Interviewer: What surface does this minibinder cover on its target, a DUF6504 family protein from Rhodobacterales?

Designer: A patch of strands and loops, rich in leucines and aromatic rings and bordered by charges. The binder lays its second helix across it and pairs a short strand with one of the target's. All structures and changes in binding here are predicted, not measured.

Interviewer: The target reads: MPRPLLLWRPEPVTAPDTPRPPRTFRWRGRDWQASAQTGPERIAPEWWLDDPDWRSGPRDYWRVDTDRGERLWLFYAHGGATSSGWFCQGSFA

The starting binder reads: GSESKEERRERIRKKIRRKIEEARKRGVSPEKVRQLREMGEAAVAFAAMEGDGEVEFDLPDLQ

Folding the sequences together gives this model.
Amino acid sequence: MPRPLLLWRPEPVTAPDTPRPPRTFRWRGRDWQASAQTGPERIAPEWWLDDPDWRSGPRDYWRVDTDRGERLWLFYAHGGATSSGWFCQGSFA
Amino acid sequence: GSESKEERRERIRKKIRRKIEEARKRGVSPEKVRQLREMGEAAVAFAAMEGDGEVEFDLPDLQ
Repeated sequence: MPRPLLLWRPEPVTAPDTPRPPRTFRWRGRDWQASAQTGPERIAPEWWLDDPDWRSGPRDYWRVDTDRGERLWLFYAHGGATSSGWFCQGSFA
Repeated sequence: GSESKEERRERIRKKIRRKIEEARKRGVSPEKVRQLREMGEAAVAFAAMEGDGEVEFDLPDLQ
């Protein structure tokens, strides 16, 4: 049976600032190694046009399986009015 | 599975839209409404990729 995705507020991930998902990254003070990456699923810009407080650019979501058996929901922020970079917003417990 | 990927996205969007409307009626702060919208968009992206998986939110304010 599939395990649910638990979503939380985006947390920063230390990784190269590039849209390609990292093979290695740092998150929650630990180093992680990706064993598989599935995606991207892009959140299109038009969905935030009717919210004047929404200032993020497009996001590319990826499921990232790690060598520790974690499955993480990462995204790359393309930076719009904010900084670009990688974030983790959930896990498949 | 009988539900298509697009039907699942729309079902989740409707759930999120309804939660946002209810939160606004309760007077929930604009910041918390924005967080709920952000979480909803993440859930829609997940549904597009994973198909029949379920989503839980770690947001105490979504009572």

Each candidate makes substitutions in the reference, the best binder so far. With methionine in place of Phe57, would it hold the target more firmly?

Designer: No, about as firmly, by prediction. Phe57, on the binder's strand, rests against the target's Leu7, which methionine only grazes. That contact seems to contribute little.

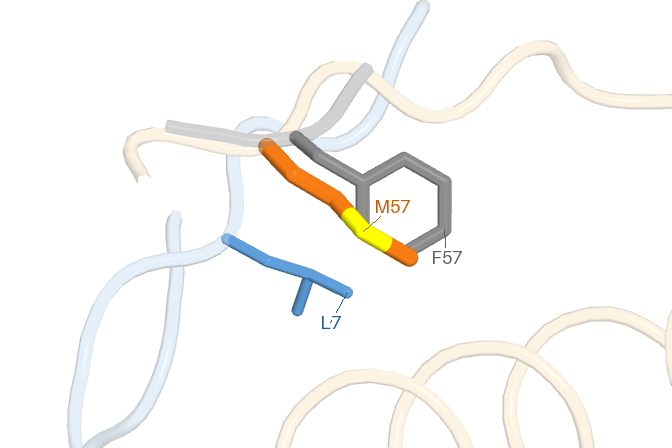
Methionine in place of Phe57 beside the target's Leu7, with the old side chain gray, the new orange and target residues blue. The close-ups each come from a single predicted structure, whose polar contacts are dashed; the text goes by what most predictions agree on, which may be fewer bonds.

Interviewer: What is your estimate for glutamate in place of Arg37 and arginine in place of Ala45?

Designer: Weaker binding, by this estimate. In the reference's second helix, Arg37 pairs with the target's Asp51, while Ala45 nestles against the target's Glu41, Ile43 and Tyr61. Charge repulsion or crowding could be responsible, but the candidate cannot be placed reliably.

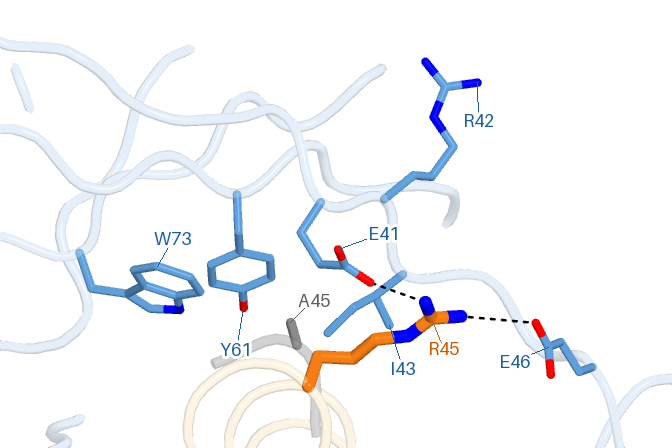
Arginine in place of Ala45, near the target's Glu41, Ile43 and Tyr61.

Interviewer: Do arginine in place of Ala43 and leucine in place of Val55 favour binding?

Designer: They seem neutral in the prediction. Binder position 43 only brushes the target's Leu7 either way. Leucine shifts the strand's contact from the target's Leu7 to Leu5, apparently an even hydrophobic trade.

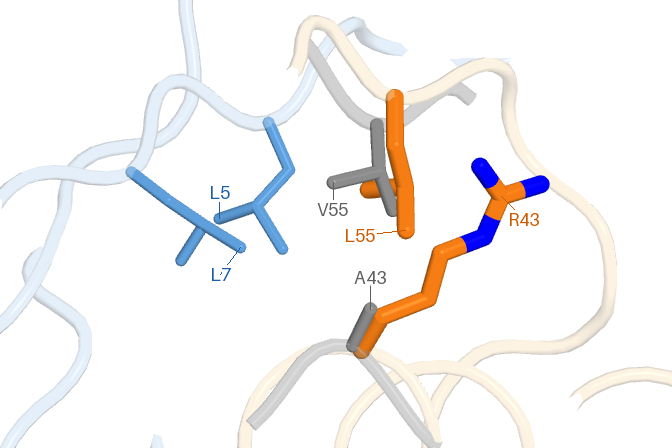
Leucine in place of Val55 and arginine in place of Ala43, with the target's Leu5 and Leu7.

Interviewer: Is phenylalanine in place of Met49 a favourable change?

Designer: It is predicted to be neutral. Both side chains lie against the target's Thr38, Gly39, Glu41 and Trp73, so the ring fits without any evident benefit.

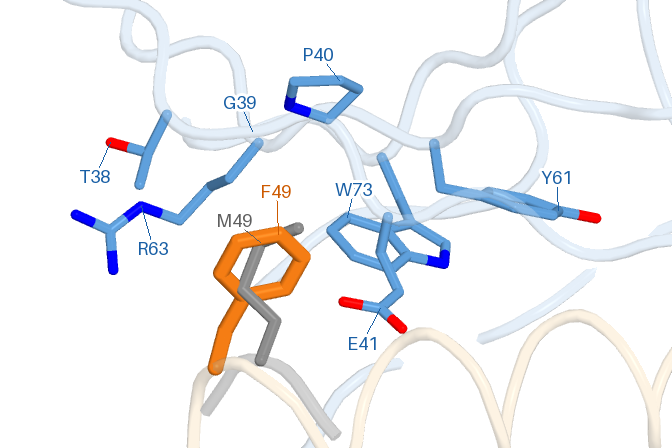
Phenylalanine in place of Met49, near the target's Thr38, Gly39, Glu41 and Trp73.

Interviewer: Predict the outcome of tryptophan in place of both Gln35 and Asp58, leucine in place of Ala42, and alanine in place of Glu56.

Designer: Complex formation is predicted to be disfavoured, with no dependable pose. Ala42 sits against the target's Leu7 and Tyr61, where leucine may be too large. But Glu56 and Asp58 belong to the binder's pairing strand, so the blame could lie there too.

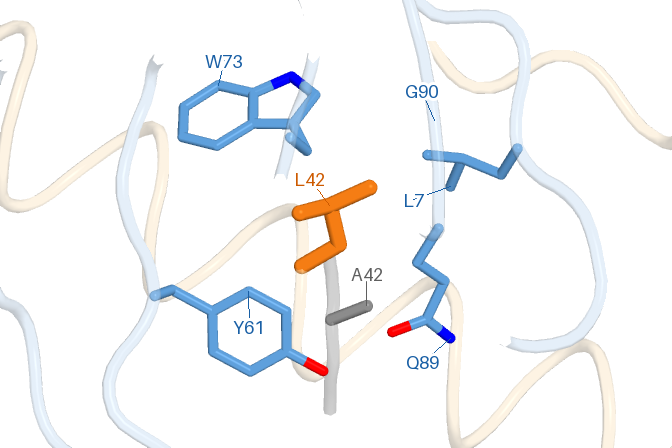
Leucine in place of Ala42, near the target's Leu7, Tyr61 and Trp73.

Interviewer: Is binding impaired by lysine in place of Glu50?

Designer: No, it is predicted to be preserved, though the pose is uncertain. Glu50 forms a salt bridge with the target's Arg63 that lysine cannot make, so that bridge may be dispensable.

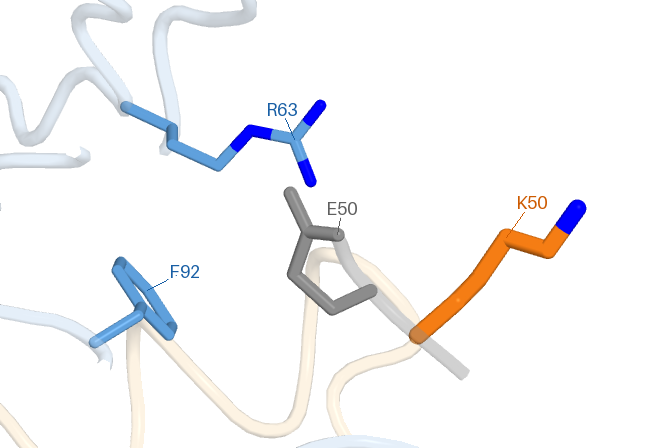
Lysine in place of Glu50, with the target's Arg63 and Phe92.

Interviewer: Would glutamine in place of Glu56 and tryptophan in place of Phe57 give a firmer hold?

Designer: No, the modelled hold is much the same. Glutamine loses contact with the target's Pro4 but keeps the backbone hydrogen bonds to its Leu5 and Leu7, and tryptophan still meets that Leu7. Pairing through the backbone plausibly explains the tolerance. The starting binder remains the reference.

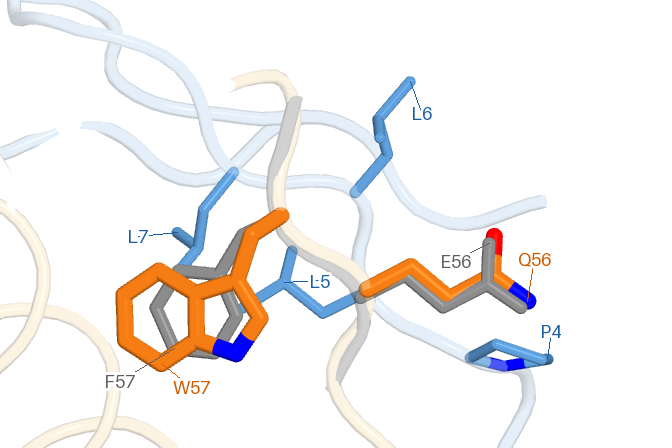
Glutamine in place of Glu56 and tryptophan in place of Phe57, along the target's Pro4 to Leu7.

Interviewer: Would you estimate that valine in place of Ala43 and leucine in place of Ala48 strengthen, weaken or preserve binding?

Designer: Weaken it, by this estimate, and the pose is unresolved. Ala48 lies against the target's Glu41, where leucine may crowd. Binder position 43 has accepted arginine, but valine branches close to the backbone and suits helices less well, so either could contribute.

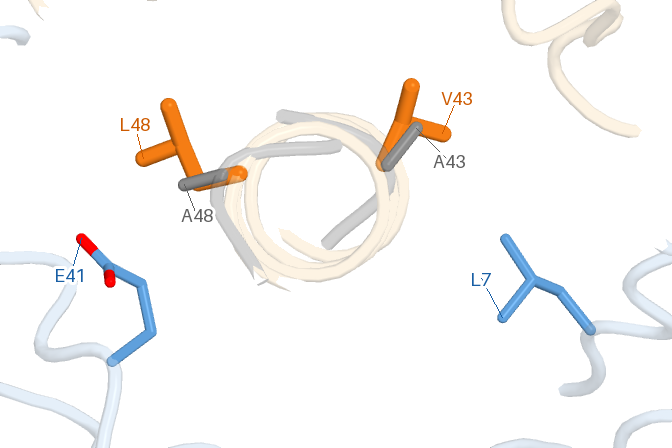
Leucine in place of Ala48 and valine in place of Ala43, with the target's Leu7 and Glu41.

Interviewer: Take asparagine in place of both Arg9 and Arg37, phenylalanine in place of Ala45, and leucine in place of Phe46. Do they favour binding?

Designer: The prediction disfavours them and settles on no pose. Together they remove the charge facing the target's Asp51, enlarge the snug Ala45, and take away a ring lying against the target's Leu5, Trp73 and Phe92. Their effects cannot be separated.

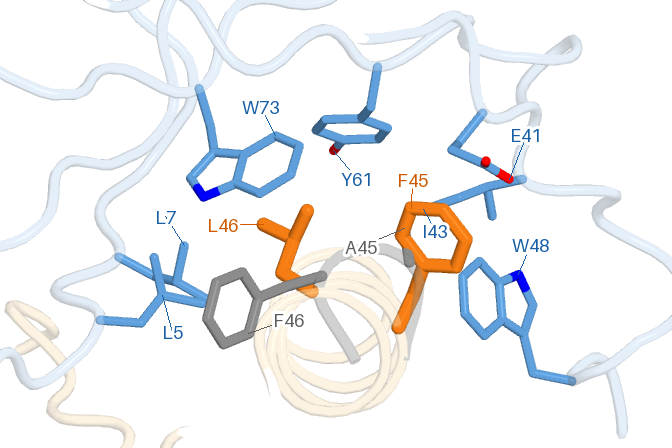
Phenylalanine in place of Ala45 and leucine in place of Phe46, near the target's Leu5, Ile43, Tyr61 and Trp73.

Interviewer: Is glycine in place of Ala42 favourable?

Designer: Yes, it is predicted to be, and this candidate becomes the reference. Alanine touches the target's Leu7 and Tyr61, whereas glycine's backbone hydrogen-bonds to the target's Tyr61 and Trp73. Glycine usually destabilises helices, but losing the methyl seems to let this one settle closer. The binder's Val44 also gains contact with the target's Ile43.

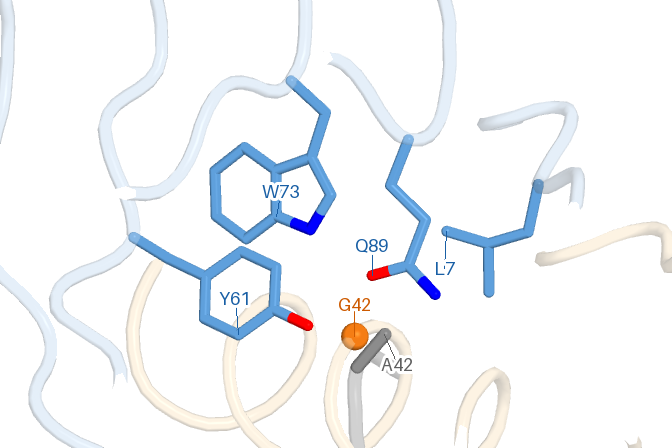
Glycine in place of Ala42, with the target's Leu7, Tyr61 and Trp73.

Interviewer: Predict the effect of proline in place of Ile20, glutamate in place of Arg37, arginine in place of Gly42, and valine in place of Phe57.

Designer: Complex formation is predicted to be strongly disfavoured, and no pose is trustworthy. Arginine probably cannot fit where glycine approaches so closely. Proline may also disrupt the first helix, where Ile20 meets the target's Trp48, and glutamate could repel the target's Asp51.

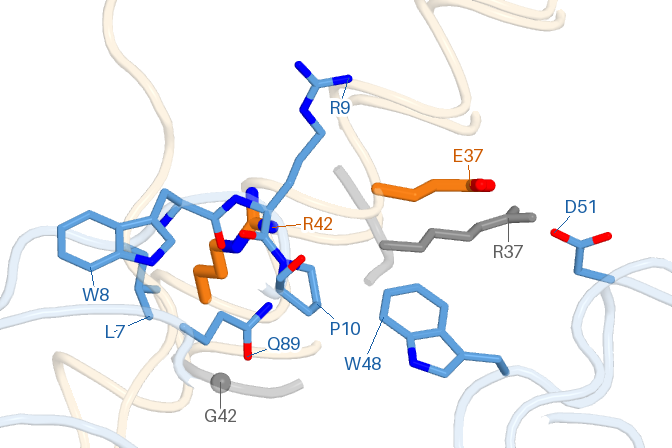
Arginine in place of Gly42 and glutamate in place of Arg37, laid onto the reference's pose near the target's Leu7, Trp48 and Asp51.

Interviewer: Is binding impaired by isoleucine in place of Arg34 and valine in place of Ala45?

Designer: Yes, severely in the prediction, which leaves the placement unclear. Arg34 only skims the target's Asp53 and Trp54, so I suspect crowding by valine against the target's Ile43 and Tyr61, though that substitution is not isolated.

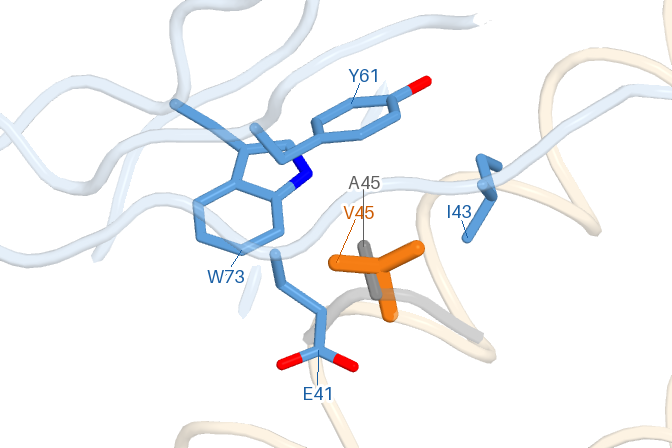
Valine in place of Ala45, near the target's Glu41, Ile43 and Tyr61.

Interviewer: Would the hold be firmer with glutamate in place of Ile16, histidine in place of Arg37, alanine in place of Glu41, and threonine in place of Ala45?

Designer: No, far less firm by prediction, with no convincing pose. The binder's Glu41 pairs with the target's Arg59 and hydrogen-bonds to its Trp54 and Ser56, which alanine's side chain cannot do. Ile16's hydrophobic contact with the target's Trp48 and Arg37's salt bridge are also at risk, and Ala45 again grows.

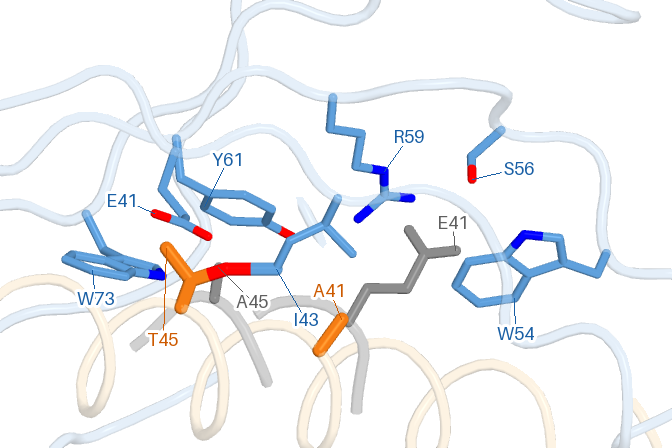
Alanine in place of Glu41 and threonine in place of Ala45, near the target's Ile43, Trp54, Arg59 and Tyr61.

Interviewer: What do you estimate for lysine in place of Arg37 and aspartate in place of Glu38?

Designer: Stronger binding, by this estimate, giving a new reference. Lysine keeps the salt bridge to the target's Asp51. Aspartate retains contact with the target's Pro10, Trp54 and Gln89 and adds a bridge to its Arg59. The shorter acid may position its charge better, though the credit belongs to the pair.

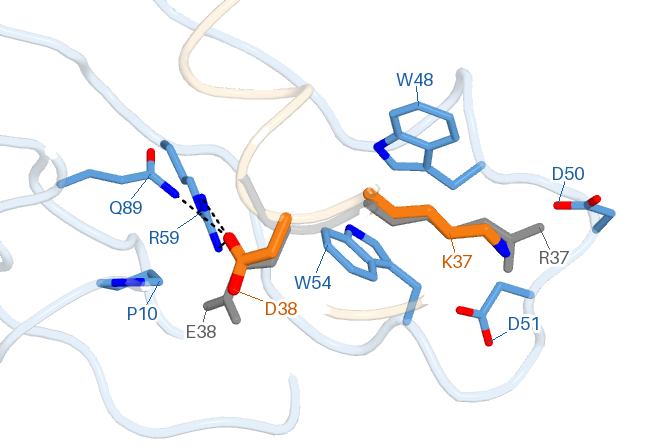
Aspartate in place of Glu38 and lysine in place of Arg37, near the target's Asp51, Trp54, Arg59 and Gln89.

Interviewer: Consider alanine in place of Arg9, phenylalanine in place of Glu41, tyrosine in place of Phe46, and glutamine in place of Met49. Do they favour binding?

Designer: They disfavour it, as modelled. Alanine loses a salt bridge to the target's Glu41, and phenylalanine, despite packing widely, loses one to the target's Arg59. Tyrosine keeps the old ring's neighbours, while glutamine holds on to only the target's Trp73. The added packing apparently cannot offset the losses.

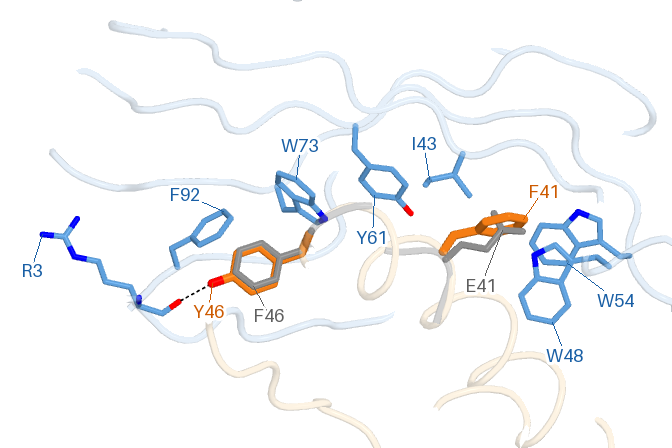
Phenylalanine in place of Glu41 and tyrosine in place of Phe46, near the target's Ile43, Trp54, Trp73 and Phe92.

Interviewer: Is it favourable to have tyrosine in place of Arg13, lysine in place of Arg34, methionine in place of Lys37, and proline in place of Gly42?

Designer: No, it is predicted to be very unfavourable, and the pose is doubtful. Proline could distort the helix where it hydrogen-bonds to the target's Tyr61 and Trp73. Methionine also cannot pair with the target's Asp51, and both arginines had contacts with target tryptophans.

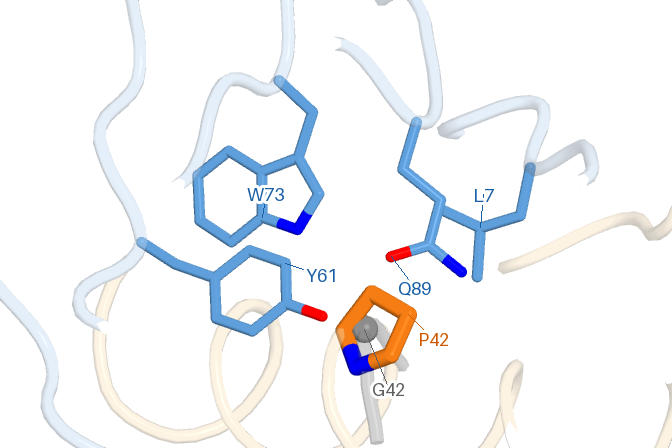
Proline in place of Gly42, with the target's Leu7, Tyr61 and Trp73.

Interviewer: Predict the outcome of leucine in place of Glu3, glutamine in place of Met39, histidine in place of Phe46, and asparagine in place of Asp58.

Designer: Complex formation is predicted to be favoured, so all four enter the reference. The binder's Leu3 makes no lasting contact. Glutamine still meets the target's Leu7 and Trp8, histidine keeps the old ring's partners, and asparagine preserves the strand pairing while losing contact with the target's Leu6. These contacts do not explain the gain.

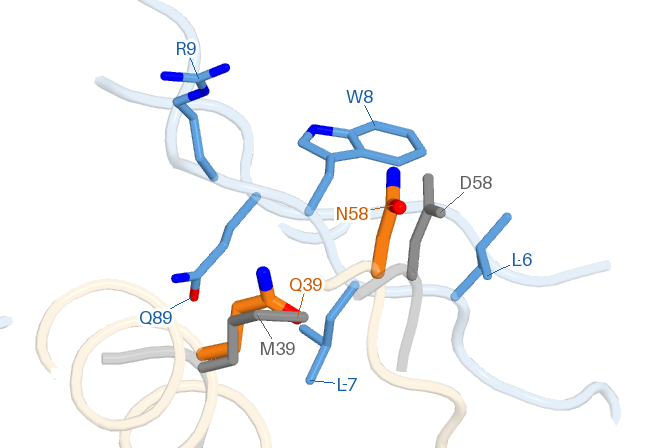
Glutamine in place of Met39 and asparagine in place of Asp58, near the target's Leu6, Leu7 and Trp8.

Interviewer: Is binding impaired by threonine in place of Arg17, glutamate in place of Arg34, arginine in place of Ala43, and aspartate in place of Glu50?

Designer: Yes, predicted binding falls sharply. The binder's Glu34 brings a negative charge near the target's Asp51, its Asp50 hardly reaches the target's Arg63, and a backbone hydrogen bond to the target's Leu5 disappears. Threonine and arginine make only glancing contacts. Repulsion is a plausible contributor.

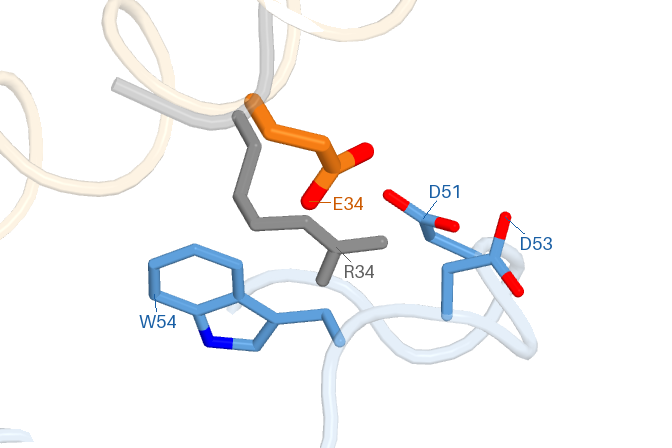
Glutamate in place of Arg34, near the target's Asp51, Asp53 and Trp54.

Interviewer: Would valine in place of Lys32 and proline in place of Glu54 give a firmer hold?

Designer: Yes, firmer by prediction, and both are kept. Binder position 32 has no steady contact either way. Proline, like glutamate, touches the target's Pro4 and keeps the backbone hydrogen bond to its Leu5. It may stiffen the loop leading into the binder's strand, but no new contact accounts for the gain.

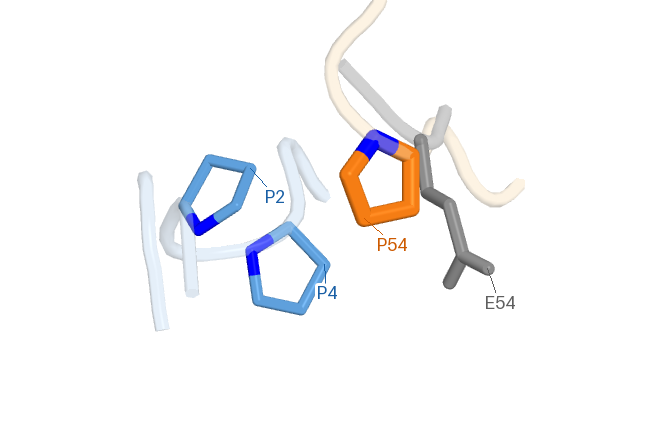
Proline in place of Glu54, with the target's Pro2 and Pro4.

Interviewer: Which design comes out best overall?

Designer: That candidate, which has a confidently modelled interface and is predicted to bind far better than the start. It carries Leu3, Val32, Lys37, Asp38, Gln39, Gly42, His46, Pro54 and Asn58.

Its sequence is: GSLSKEERRERIRKKIRRKIEEARKRGVSPEVVRQLKDQGEGAVAHAAMEGDGPVEFNLPDLQ

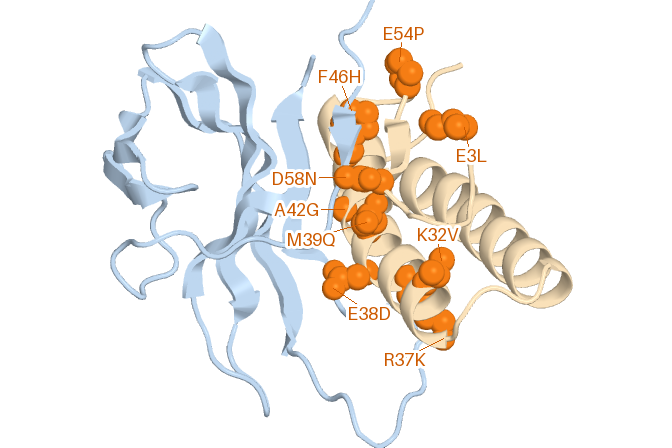
The final complex, with the target pale blue, the binder pale orange and side chains that differ from the start as orange spheres.

Interviewer: So what does this target want from a binder?

Designer: The predictions favour a closely fitting helix with small central residues: glycine at binder position 42, against the target's Tyr61 and Trp73, and alanine at 45 and probably 48. Beside them, they favour a ring at 46 and methionine or phenylalanine at 49. Binder positions 54 to 58 should maintain backbone pairing with the target's Leu5 and Leu7, with more freedom in their side chains.

Around that core, the favoured binder has acids at 38 and 41 for the target's Arg59, positive charges at 5 and 9 for the target's Glu41 and at 37 near its Asp51, and isoleucines at 16 and 20 for its Trp48. The predictions argue against bulk at binder positions 42 and 45, proline within the helices, and acids facing the target's Asp51, although those warnings all come from candidates with several substitutions.